# Varying a minibinder against YjaB

The target is the putative N-acetyltransferase YjaB from Pseudomonadota.

Target sequence: MNALIRLTREDDAPALPDIERSSGEAFRSVSELAWIADDDVQSVDAHLDFVRAGLSWVAVDDRDRPLGFLCAEIIDGALHIWQLAVLHDRQGLGLGRALIAAAVAHARERSLGEVTLTTFRELAWNERFYRKLGFETLAADALDARLLRTLAKEATCGLPAERRCAMRLTLNDAQPDGGNEQPVR

Starting binder sequence: MEEEVRRLAEILERNPHLRRDFFEAFGLPESDFPKLQGGDVSPFAKDADEFVYAMRYVISLNEKEERAQ

Computed backbone of the complex, before any changes:
Amino acid sequence: MNALIRLTREDDAPALPDIERSSGEAFRSVSELAWIADDDVQSVDAHLDFVRAGLSWVAVDDRDRPLGFLCAEIIDGALHIWQLAVLHDRQGLGLGRALIAAAVAHARERSLGEVTLTTFRELAWNERFYRKLGFETLAADALDARLLRTLAKEATCGLPAERRCAMRLTLNDAQPDGGNEQPVR
Amino acid sequence: MEEEVRRLAEILERNPHLRRDFFEAFGLPESDFPKLQGGDVSPFAKDADEFVYAMRYVISLNEKEERAQ
């Protein structure tokens, strides 16, 4: 697989809603969540906001056509991933992992403390996928106000709260630490 | 609803940082917590639907964690 990850450009944005629609087809296999496959997707205008913030990435083919995207926001020292979507027929090929890696690299370049997201519990293409990438599911005492409010708002939009979780990847690879510095060579 | 509010108040009493974050999520001062302990949810009226879901999420997560012990 020779997909390239790059920042999304404004002229990519019109293609992204269809990628989200295609990505959502995976939910048809889960009867309680099958409605998601037919649910509304982010608009072109919403994508343009992420593009202008510099917090949107695409995976592209050898003709520079988008196959998947990730959009995010920087909030309170965290990079919060709002959406990760890959064309249904291009899933399972490492594109999601590559998109996450680009977002994580950006968060590290910005010296952010963590990457966060909300997702469905126990689904192979959701919580389990992110756990394989080093994200942890947050227990009640680890939730912060922002993530709690995000989960609550999702539930008002029909996402069943008991099937959702918040996840975090901690980025404190500040090495050496202050008490055990290694010499620069 | 009354039973759920009482359970939420019990959970938040035991978990001070979760209590702080719960009230912060709704833009409310922690000094409103005694009202919640008494069953008064009126401080959350502006965001009532979100409050109900946040309450149920916290209760559900706490029960899962207690079962895992």

All the structures and effects described here are computational predictions, not laboratory measurements.

## 1. Y53->M

The first candidate carries Y53->M in the binder's helix 5, and the predicted effect is strongly positive. Methionine rests against target A152, A155 and T156, just as tyrosine does, while binder L61 loses touch with target A139. A slimmer, flexible side chain may fit these small helix residues better, though the contacts alone don't explain the gain. This candidate becomes the baseline.

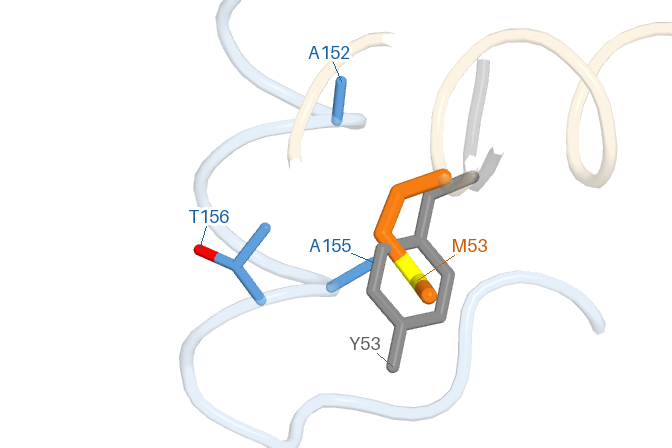
Y53->M beside target A152, A155 and T156, with the old side chain in gray, the new one in orange and target residues in blue. Throughout, dashed lines are the polar contacts of just the one model drawn; the discussion ignores those that don't recur across predictions.

## 2. K46->E/D47->H

Mutating a binder loop with K46->E/D47->H has a negative predicted effect. Position 46 makes no lasting contact with the target in either form. Binder D47 forms a salt bridge with target R149, which histidine replaces with a hydrogen bond. Losing the charge pair is a plausible cause, but the two mutations are not tested separately.

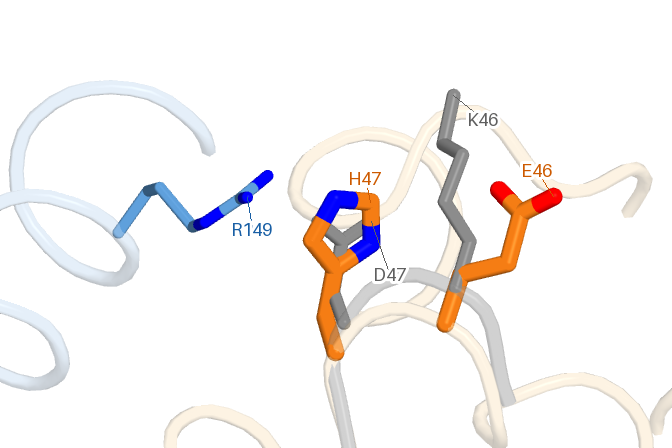
K46->E/D47->H, shown with target R149.

## 3. D47->Y/E50->Y

For D47->Y/E50->Y, the predicted effect is strongly negative. In the baseline, both binder acids form salt bridges with target R149. Y47 finds no stable partner, Y50 lies against target K153 and T156, and binder F26 also loses contact with R149. Together, the tyrosines appear to deprive this arginine of the negative charge that suits it.

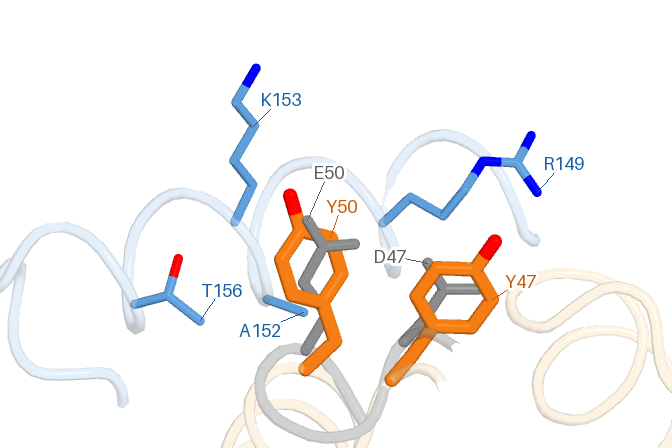
D47->Y/E50->Y with target R149, A152, K153 and T156.

## 4. L18->W

L18->W, in the binder's helix 2, has a strongly negative predicted effect. Leucine touches target A140. Tryptophan keeps that contact, hydrogen bonds to the A140 backbone and reaches target D141. However, binder K64 no longer packs against target R121, nor binder E65 against target A139, so the large ring may unsettle helix 5.

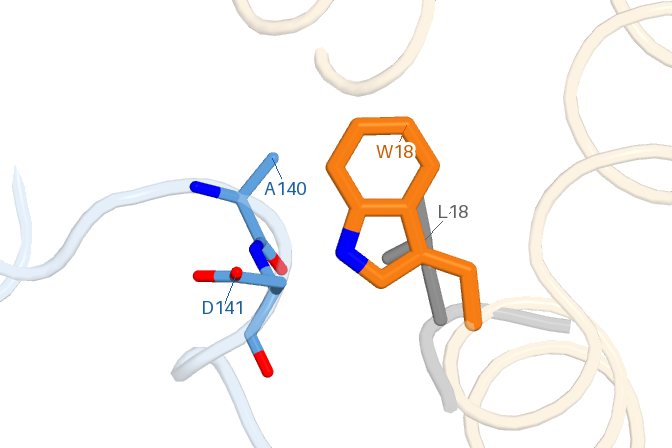
L18->W next to target A140 and D141.

## 5. E24->Q

With E24->Q in helix 2, the predicted effect is neutral. Both side chains lie against target A145, which suggests that this contact doesn't depend on charge. The baseline keeps E24.

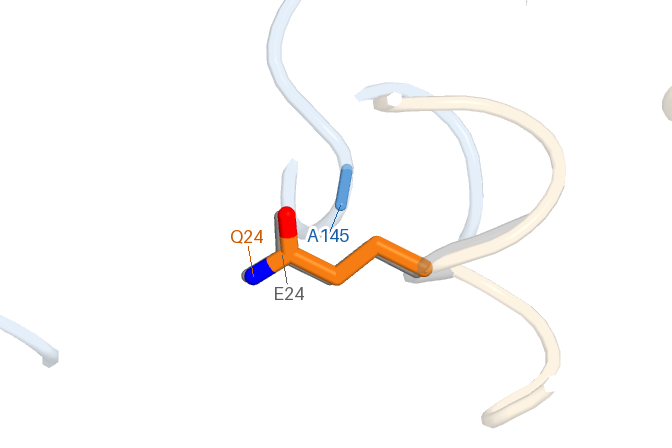
E24->Q beside target A145.

## 6. Y57->D

The predicted effect of Y57->D, in helix 5, is strongly negative. Tyrosine sits against a hydrophobic patch formed by target L143, L151 and A161. With aspartate, the binder cannot be placed reliably on the target. A short, charged side chain is probably a poor match for this nonpolar surface.

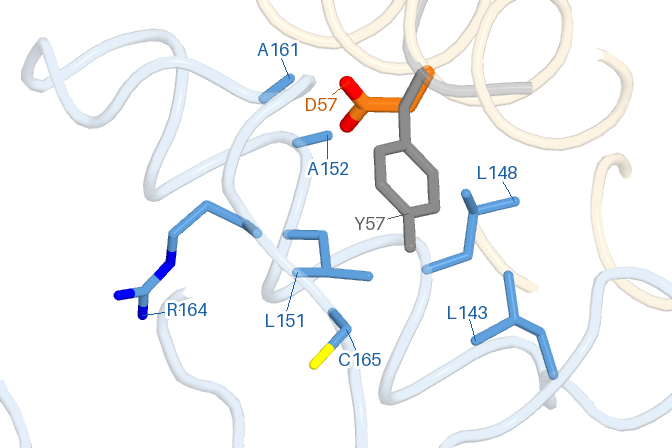
Y57->D overlaid on the baseline's pose, with target residues including L143, L151 and A161.

## 7. A25->W/K64->D

Combining A25->W/K64->D gives a strongly negative predicted effect. In the baseline, binder A25 touches target A145 and makes a backbone hydrogen bond to target R149. Binder K64 lies against target R121 and hydrogen bonds to the backbone of target E162. The candidate has no dependable modelled position, so its contacts are unknown. Tryptophan may crowd the target helix, but either mutation could be responsible.

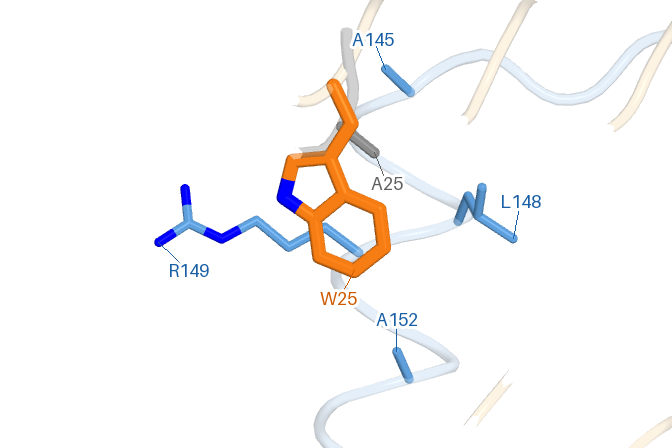
A25->W among target A145, L148, R149 and A152.

## 8. K64->R

K64->R, near the end of helix 5, has a positive predicted effect. Like lysine, arginine sits against target R121 despite their matching charges. It trades the hydrogen bond to target E162 for a salt bridge with target E122, while binder L18 loses contact with target A140. Arginine's longer reach to the acid probably explains the gain. R64 joins M53 in the baseline.

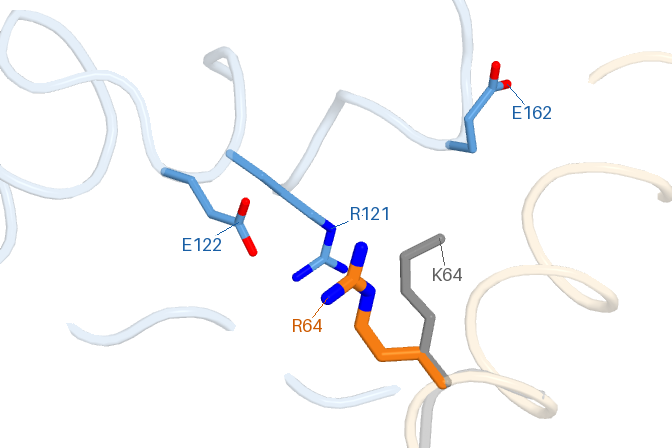
K64->R with target R121, E122 and E162.

## 9. A25->M

For A25->M in helix 2, the predicted effect is strongly negative. Methionine retains alanine's contacts and adds packing against target L148 and R149. Yet binder F26 and D47 both lose their hold on R149, including the D47 salt bridge. The extra bulk seems to displace the arginine's other partners, which would also fit the result with tryptophan here.

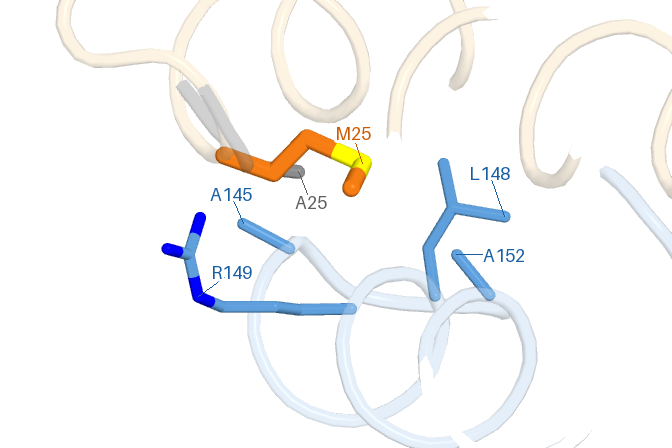
A25->M among target A145, L148, R149 and A152.

## 10. Y57->M

This candidate carries Y57->M, and its predicted effect is negative. Methionine keeps target L151 and picks up L148, but gives up L143 and A161. Elsewhere, binder A54 loses target L148 and binder L18 regains target A140. A hydrophobic chain appears more tolerable here than aspartate, though it may not fill the patch as tyrosine does.

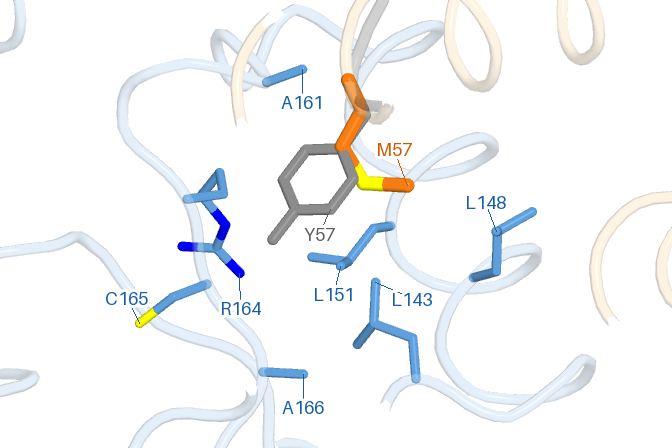
Y57->M with target residues including L143, L148, L151 and A161.

## 11. Y57->W/R64->P

With Y57->W/R64->P, both in helix 5, the predicted effect is strongly negative. The baseline residues engage the target's hydrophobic patch and its E122, whereas this candidate yields no trustworthy arrangement of the complex. Tryptophan may be too large, and proline tends to disrupt helices and cannot form a salt bridge. Their contributions can't be separated.

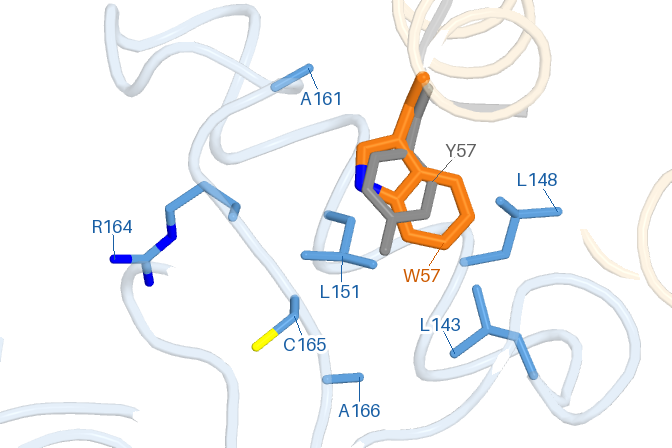
Y57->W with target residues including L143, L148, L151 and A161.

## 12. Y57->M/L61->E

Y57->M/L61->E has a strongly negative predicted effect. Binder M57 touches target L148, L151 and A161 but not L143, and binder A54 again loses L148. One helical turn along, E61 keeps leucine's contact with target A140 and adds a salt bridge to target R121. The pair fares worse than Y57->M alone, so glutamate appears costly despite that bridge, perhaps because it puts a charge against a nonpolar stretch of loop.

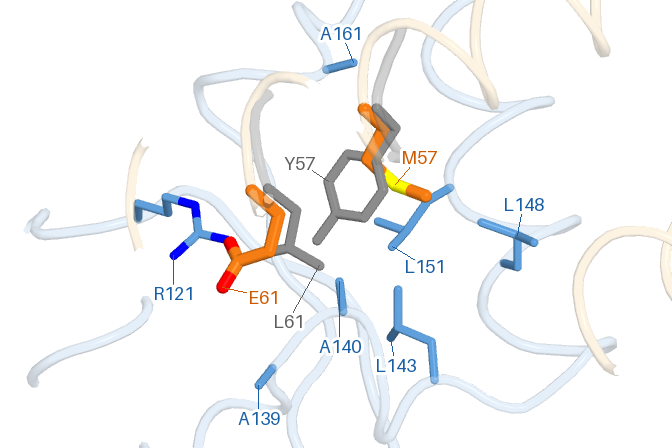
Y57->M/L61->E with target residues including R121, A140, L148 and L151.

## 13. E50->F

On its own, E50->F in helix 5 has a strongly negative predicted effect. Glutamate pairs with target R149 and touches K153, while phenylalanine leans on target R149 and A152. Binder F26 and D47 also lose their contacts with R149. As with tyrosine at this position, a ring seems a poor substitute for the acid.

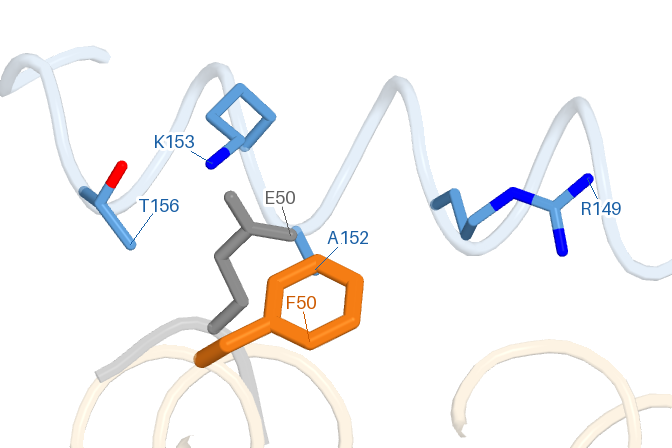
E50->F beside target R149, A152, K153 and T156.

## 14. D21->V/A54->V

The predicted effect of D21->V/A54->V, in helices 2 and 5, is strongly negative. Binder V21 keeps target D144 and A145 and adds L148, while binder V54 keeps L148 and adds target A152. The binder shifts, bringing its H17 to target D141 and L143. Meanwhile, binder F22 loses L148, and binder F26 and D47 stop packing against target R149. Two valines around L148 may be more than the space allows.

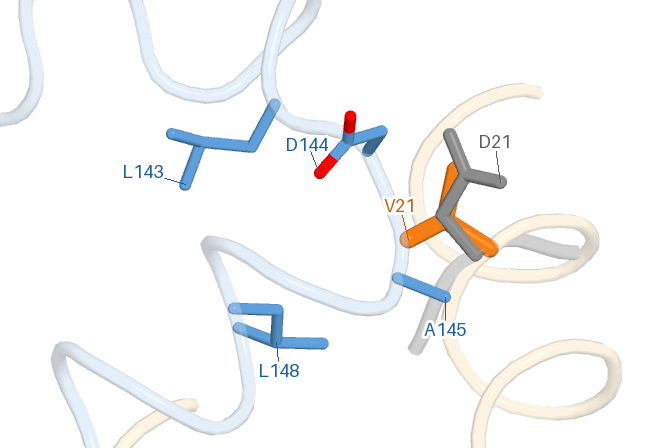
D21->V with target L143, D144, A145 and L148.

## 15. E13->G/D21->V

For E13->G/D21->V, the predicted effect is positive. Position 13, in helix 1, has no persistent target contact before or after. Valine extends position 21's contacts from target D144 and A145 to the hydrophobic L143 and L148. Binder H17 now touches target D141 and hydrogen bonds to the L143 backbone, and binder A25 reaches L148.

Nonpolar packing by V21 is a plausible cause, although neither mutation is tested alone. The contrast with the previous candidate also casts suspicion on A54->V. Both G13 and V21 enter the baseline.

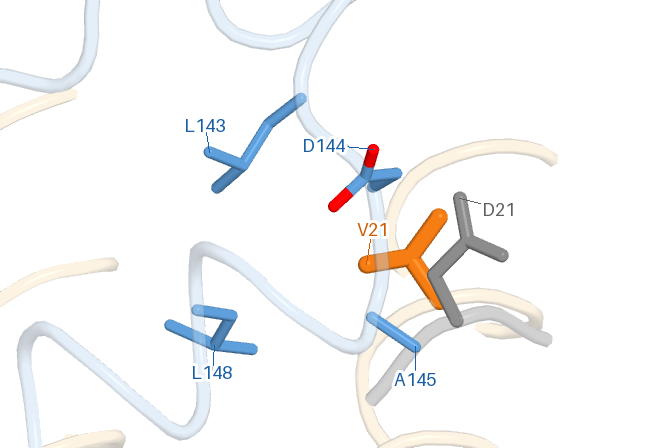
D21->V beside target L143, D144, A145 and L148.

## What YjaB wants from a binder

The best design overall carries E13->G/D21->V/Y53->M/K64->R. Relative to the start, the predicted effect is strongly positive, and the interface is modelled with confidence.

Final binder sequence: MEEEVRRLAEILGRNPHLRRVFFEAFGLPESDFPKLQGGDVSPFAKDADEFVMAMRYVISLNEREERAQ

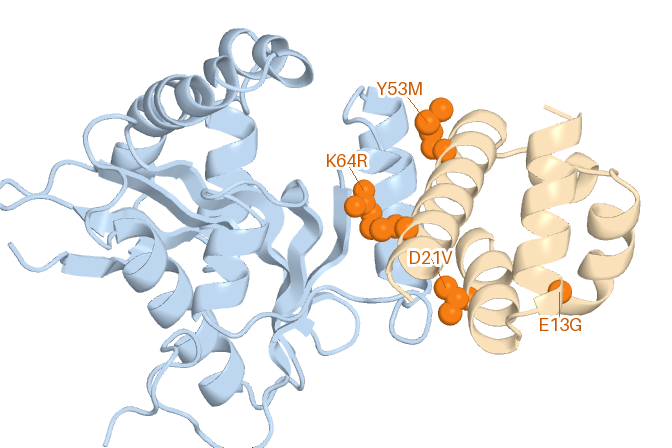
The whole final complex, with the target in pale blue, the binder in pale orange and side chains that differ from the start as orange spheres.

The predictions favor closely fitted hydrophobic packing along the target helix from A145 to T156 and its neighboring residues. On the binder, that means methionine at 53, tyrosine at 57, a small alanine at 25, and probably valine at 21 and alanine at 54.

They also favor well-placed charges. Binder D47 and E50 pair with target R149, with binder F26 alongside, and binder R64 reaches target E122. Next to target A140, leucine is preferred to tryptophan at binder position 18, and apparently to glutamate at 61. Position 24 accepts glutamate or glutamine.

The changes to avoid are extra bulk at 18 or 25, rings in place of the acids at 47 and 50, and negative charge at 57 or 61. In these models, a new contact seldom makes up for disturbing existing ones, especially around target R149.